# Fitting a minibinder to a histidine kinase

A tryptophan on a β-strand offers the largest ring system at this site on a histidine kinase from Chloroflexota. Beside it runs a helix bearing hydrophobic side chains, an arginine and a tyrosine.

The target, possibly a single domain of the kinase: MIANSPDSQPVNLKRKAVHAKDATILIVEDNPSNFVLMARMLAYMGVQRCEWKTSGWQVVEFADTLPQVYLILMDIRLPYEDGYAALKKLRDHPRLTDTMVVAVTAEASSEQMAKARAAGFDGFIGKPLDPDKFPDQISRLLRGEEVWELGTR

The starting binder, a 70-residue helical protein: NEKIRILRSELRAAVRELSGEDYREMAALTEEVVEEFRAAGDDEEENERVQQRLMQLIKEANDLIVAERQ

Modelled complex:
Amino acid sequence: MIANSPDSQPVNLKRKAVHAKDATILIVEDNPSNFVLMARMLAYMGVQRCEWKTSGWQVVEFADTLPQVYLILMDIRLPYEDGYAALKKLRDHPRLTDTMVVAVTAEASSEQMAKARAAGFDGFIGKPLDPDKFPDQISRLLRGEEVWELGTR
Amino acid sequence: NEKIRILRSELRAAVRELSGEDYREMAALTEEVVEEFRAAGDDEEENERVQQRLMQLIKEANDLIVAERQ
């Protein structure tokens, strides 16, 4: 049993923890400004392997070409194949079924969050991304914790 | 191509934060990719390659910025 941090409980660990320098993170986002923001913040956290897709098209096939992908940050409103369909394929894939998949979306409501949880996402982060919160959100995900946050404006 | 225009602008901004050899190397790579974009015209496959290369260069520039500030 690993000793617990008093400030991090209760924790529902879905995946093993990984150090940022060892994590492969895939971002599925078609807006370049959102990608640039995420990539800059991940670099400051020490993430060394960050990959990007601009659509849900063939996300599973692309992820399968990479070293074991730990985390996928996926906009669920993408052209061609929405994030729910992509998630289903990921969960059916023998190498990717345990990859953490987090929905990142501008349509962040309690209803959309409940839908994402029921579909099997491991987290939900509302847009716009908050640079004051995003590093902590990623740190929790890298520890194997789920993150479910609507964001507020 | 609006996405490539945005990425090119962001790459140039990141490169200007670099100094010394890092700046010179990344600036040269940036100009190479600008020429690749001009040469691509309306070829969608080539434009996707340019987009991916810009994203990779932005990631490299960000990593160098972080390293210089340590």
């Amino acid at each position: 049993m690993i000793a617990n941090s008093p400030d991090s409980q209760p924790v529902n660990l879905k995946r093993k923890a990984v150090h940022a320098k060892d994590a492969t993170i895939l971002i599925v986002e078609d807006n370049p400004s959102n990608f640039v923001l995420m990539a800059r913040m991940l670099a400051y956290m020490g993430v060394q392997r960050c990959e990007w897709k601009t659509s849900g098209w063939q996300v599973v096939e692309f992820a399968d070409t990479l070293p074991q992908v730990y985390l996928i940050l996926m906009d669920i409103r993408l052209p061609y194949e929405d994030g729910y369909a992509a998630l289903k394929k990921l969960r059916d894939h023998p190498r990717l079924t345990d990859t953490m998949v987090v929905a990142v979306t501008a349509e962040a409501s309690s209803e959309q969050m409940a839908k994402a949880r029921a579909a099997g996402f491991d987290g939900f982060i509302g847009k716009p991304l908050d640079p004051d919160k995003f590093p902590d959100q990623i740190s929790r995900l890298l520890r194997g914790e789920e993150v479910w946050e609507l964001g507020t404006r | 191509n609006e996405k490539i225009r945005i990425l090119r602008s962001e790459l140039r901004a990141a490169v200007r934060e670099l100094s010394g050899e890092d700046y010179r190397e990344m600036a040269a790579l940036t100009e190479e990719v600008v020429e690749e974009f001009r040469a691509a015209g309306d070829d969608e496959e080539e434009n996707e390659r340019v987009q991916q290369r810009l994203m990779q260069l932005i990631k490299e520039a960000n990593d160098l910025i972080v390293a210089e500030r340590q």

All structures and outcomes here are computed, not measured. Each round makes one substitution in the running best binder.

The binder's first helix meets target P32, V36, R40 and the tryptophan, W52. Its third helix reaches from target W52 and F35 across to A43 and Y44.

## Around the tryptophan and away from it

Round 1 changes L to V at position 7, where the leucine rests against target P32 and W52. The variant scores below the starting design, and its placement becomes uncertain. Valine may be too short to reach both rings.

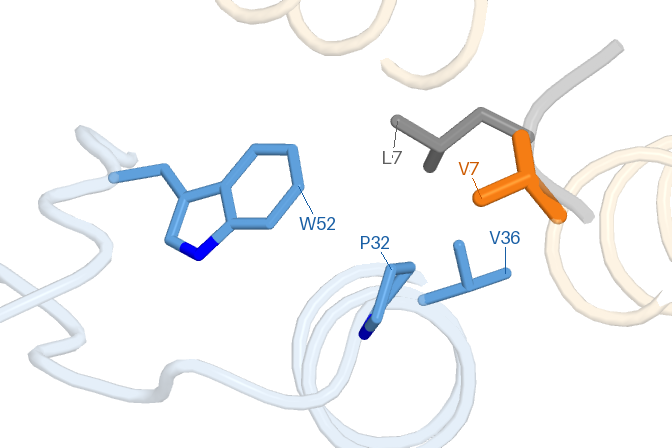
L to V at position 7 near target P32, V36 and W52, with the old side chain gray, the new one orange and the target blue. Dashes in these pictures mark polar contacts in a single prediction; the discussion ignores those that don't recur across predictions.

Round 2 tries A to E at position 39, on the binder's second helix, with no consistent target contact. The substitution is predicted to be neutral and is set aside. Glutamate finds no partner either, though binder L7 gains contact with target F35.

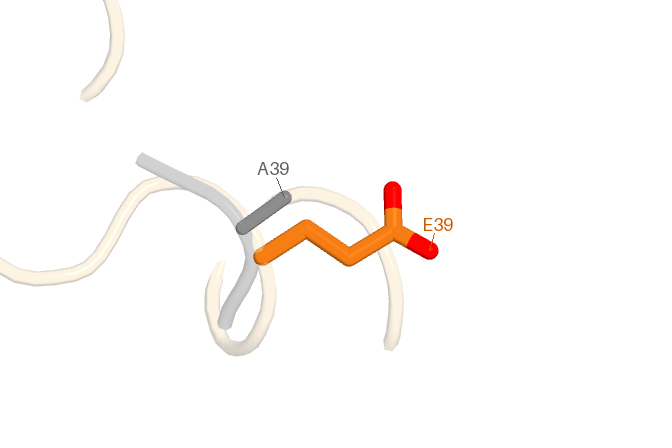
A to E at position 39, with no target residue close enough to draw.

Round 3 takes Q to N at position 52 of the binder, which grazes the target's own W52. The score holds about level, so glutamine stays. Asparagine brushes target W52 and T54, and binder K3 gains a hydrogen bond to the backbone of target D30. Either amide seems to suit this peripheral spot.

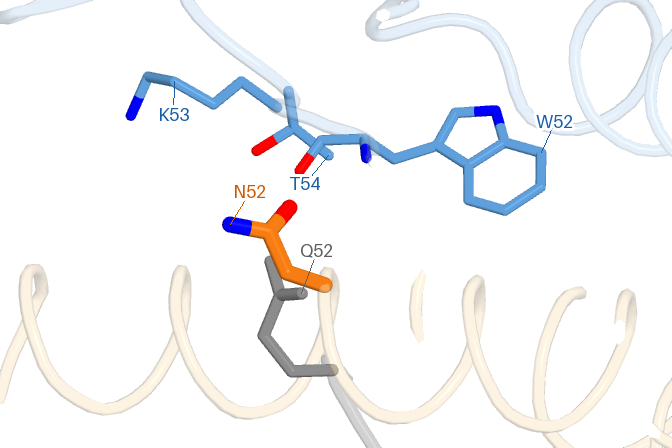
Q to N at position 52, beside target W52, K53 and T54.

## Near the arginine and tyrosine

Round 4 substitutes I to V at position 65, on the third helix, in light contact with target R40 and Y44. The result is inferior by the score, with no reliable binding arrangement. Even one lost carbon may matter here.

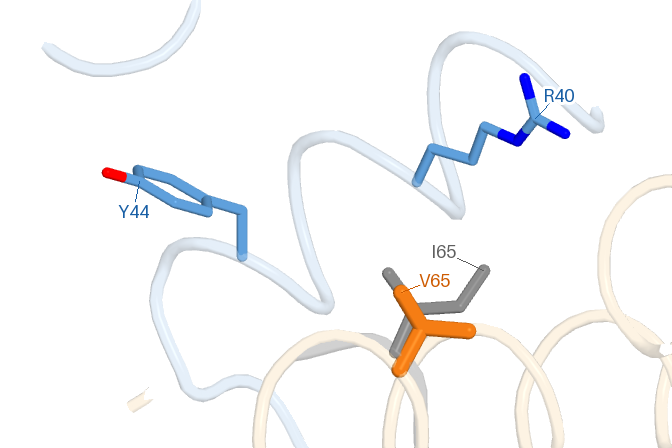
I to V at position 65, near target R40 and Y44.

Round 5 replaces the same lightly touching isoleucine, with I to Y at position 65. This is predicted to be deleterious, and the model cannot settle on a placement. With smaller and larger residues both falling short, the position may need a particular shape.

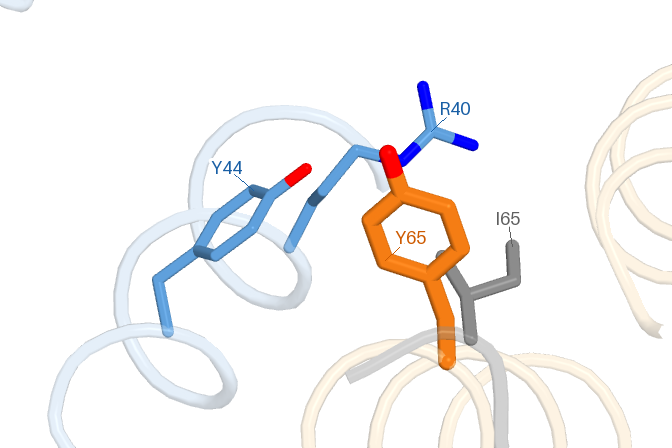
Target R40 and Y44 alongside I to Y at position 65.

Round 6 makes A to D at position 14, a first-helix residue with no lasting target contact. The variant is expected to be a weaker binder, and its docking is in doubt. Contacts do not explain this, though aspartate favors helices much less than alanine does.

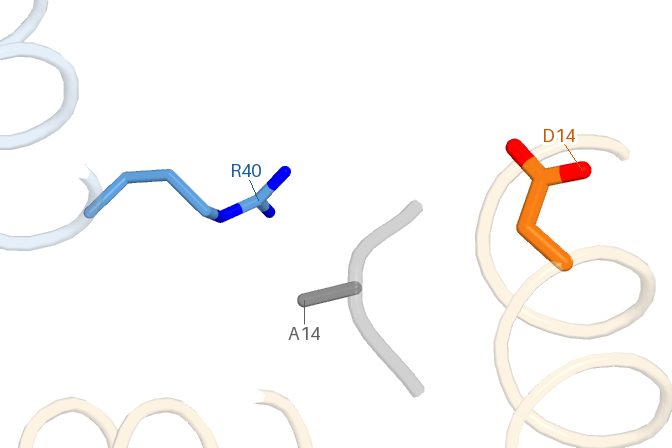
A to D at position 14, laid onto the earlier design's pose near target R40.

Round 7 changes D to L at position 63, where aspartate skims target A43 and V47. It scores above the starting design and becomes the running best. Leucine settles against target A43 and Q48. Binder K59 moves its backbone hydrogen bond from target Q48 to C50 and gains a salt bridge with target E51. A nonpolar side chain probably suits this patch, and removing a nearby negative charge may free the lysine.

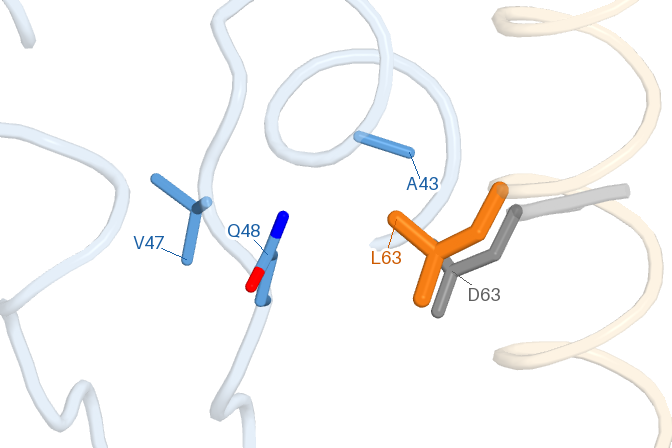
D to L at position 63, with target A43, V47 and Q48.

Round 8 tries R to K at position 69, which has no stable target contact in the running best. The two designs score about alike, and arginine remains. Lysine only grazes target Y44, suggesting that either long, positive side chain serves at this edge.

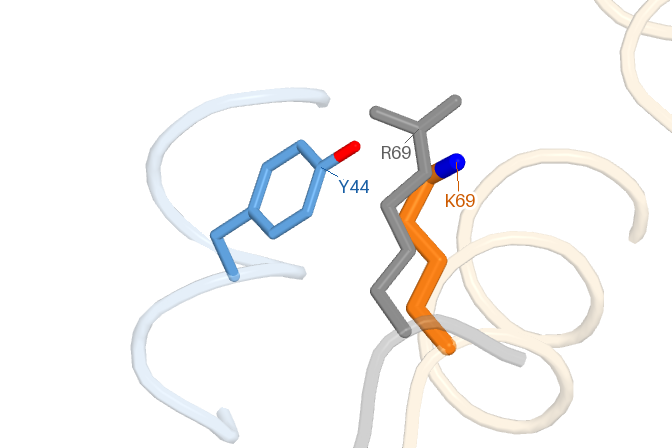
R to K at position 69, next to target Y44.

## Along the target's helix

Round 9 swaps E to Q at position 10, which lies against target V36. The prediction is essentially unchanged, so the swap is not kept. Glutamine makes the same contact, implying that the negative charge contributes little.

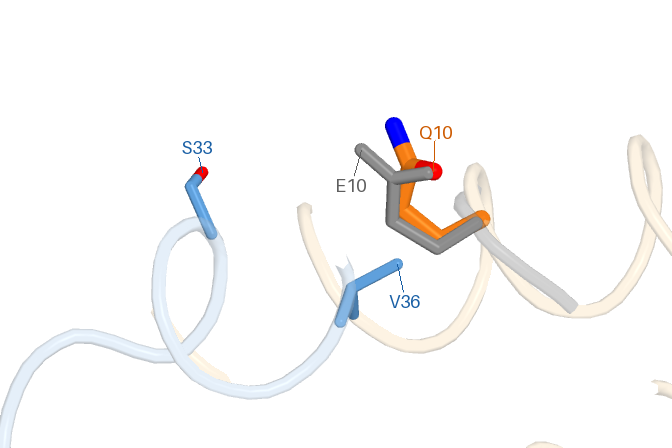
E to Q at position 10, facing target S33 and V36.

Round 10 returns to the leucine on target P32 and W52, with L to G at position 7. The variant scores far below the running best and has no dependable placement. Glycine removes the side chain and can loosen a helix. As with valine, lost hydrophobic reach is a likely cause.

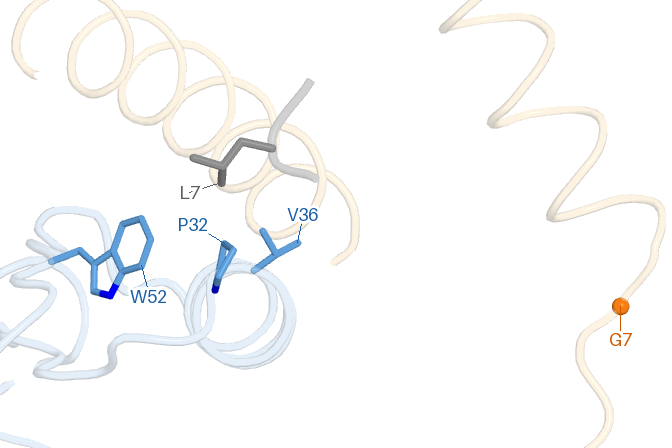
L to G at position 7, laid onto the earlier design's pose by target P32, V36 and W52.

Round 11 tests E to H at position 10, again replacing the glutamate on target V36. It is predicted to be beneficial and is carried forward. Histidine keeps that contact, while binder R69 regains a hydrogen bond to target Y44. A compact, polar ring may cover the valine well while remaining compatible with nearby target S33.

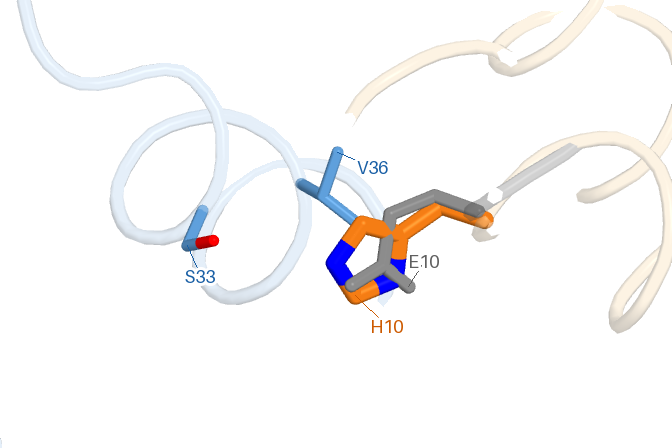
E to H at position 10, beside target S33 and V36.

Round 12 makes I to L at position 65, the residue brushing target R40 and Y44. It is far inferior by the score. Leucine touches both just as lightly, but binder N62 loses a hydrogen bond to target R40, and binder R69 sits close to that like-charged arginine. Since valine and tyrosine also score lower, isoleucine's exact size and branching may help organize this corner.

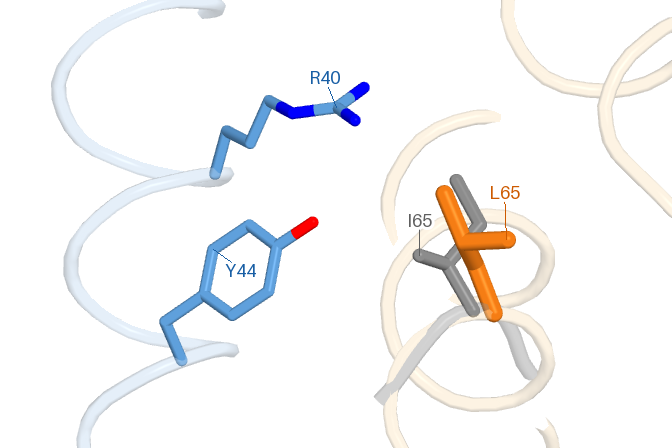
I to L at position 65, with target R40 and Y44.

Round 13 changes E to L at position 17, whose glutamate forms a salt bridge with target R40. The variant is expected to be a much weaker binder. Leucine makes no consistent contact, and the hydrogen bonds from binder K3 to target D30 and binder R69 to target Y44 disappear. Leaving R40 without its charged partner probably unsettles the wider interface.

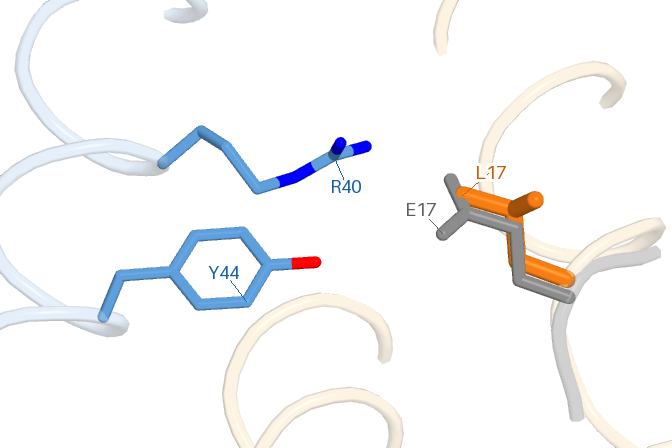
E to L at position 17, near target R40 and Y44.

Round 14 tries H to F at position 10, where histidine covers target V36. This is predicted to be strongly deleterious, and the binding arrangement becomes unclear. Glutamate, glutamine and histidine can all hydrogen-bond, so phenylalanine may be too nonpolar or too bulky for the spot.

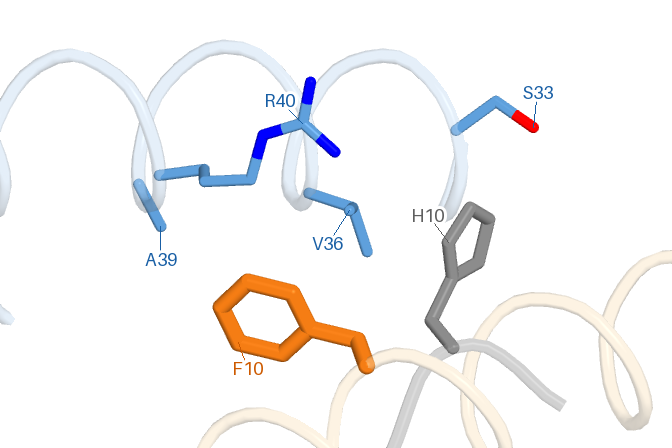
H to F at position 10, among target S33, V36, A39 and R40.

## The proline and the aromatic pair

Round 15 substitutes K to R at position 3, where lysine lies on target P32 and hydrogen-bonds to the backbone of target D30. The effect is predicted to be neutral, and lysine stays. Arginine drops that bond but touches target P32, W52 and T54. Binder H10 gains a hydrogen bond to target S33, while binder M55 loses target F35 and binder R69 nears the positive target R40. Gains and losses plausibly cancel.

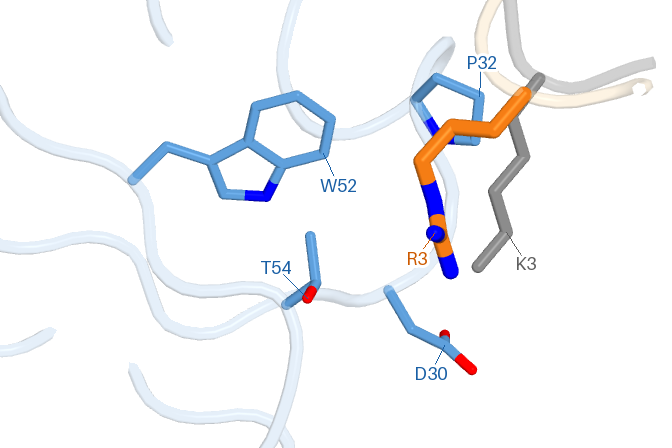
K to R at position 3, with target D30, P32, W52 and T54.

Round 16 changes M to A at position 55, where methionine presses against target F35 and W52. The variant scores far above the running best and takes its place. Alanine still touches both rings, binder Q51 now rests on target W52, and binder H10 hydrogen-bonds to target S33. The smaller side chain probably lets the third helix sit closer.

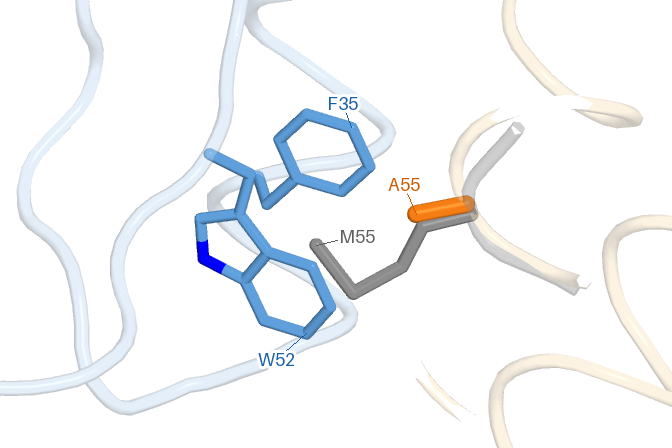
M to A at position 55, against target F35 and W52.

## What this surface asks for

The best design overall combines D to L at position 63, E to H at position 10 and M to A at position 55. It scores far above the start, with a confidently predicted interface.

Its sequence: NEKIRILRSHLRAAVRELSGEDYREMAALTEEVVEEFRAAGDDEEENERVQQRLAQLIKEANLLIVAERQ

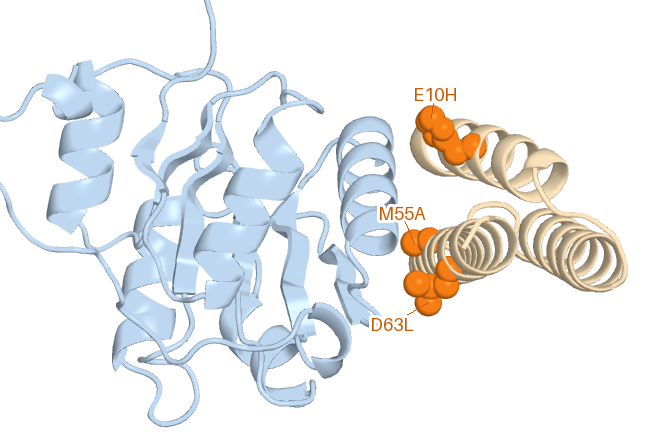
The final complex, with the target pale blue, the binder pale orange and the side chains changed from the start as orange spheres.

The predictions favor hydrophobic residues sized to their place: leucine at binder position 7 on target P32 and W52, a small alanine at 55 against target F35 and W52, and leucine at 63 by target Q48. They also favor a polar histidine at 10 by target S33 and V36, and an acidic residue at 17 for target R40. Binder K59, N62 and V66, never varied, complete the modelled grip on target E51, R40 and Y44, respectively.

Binder positions 3, 39, 52 and 69 appear tolerant of the swaps tried. The predictions argue against shortening L7, putting phenylalanine at 10 or aspartate at 14, giving up the salt bridge at 17, or replacing I65, however light its contact looks.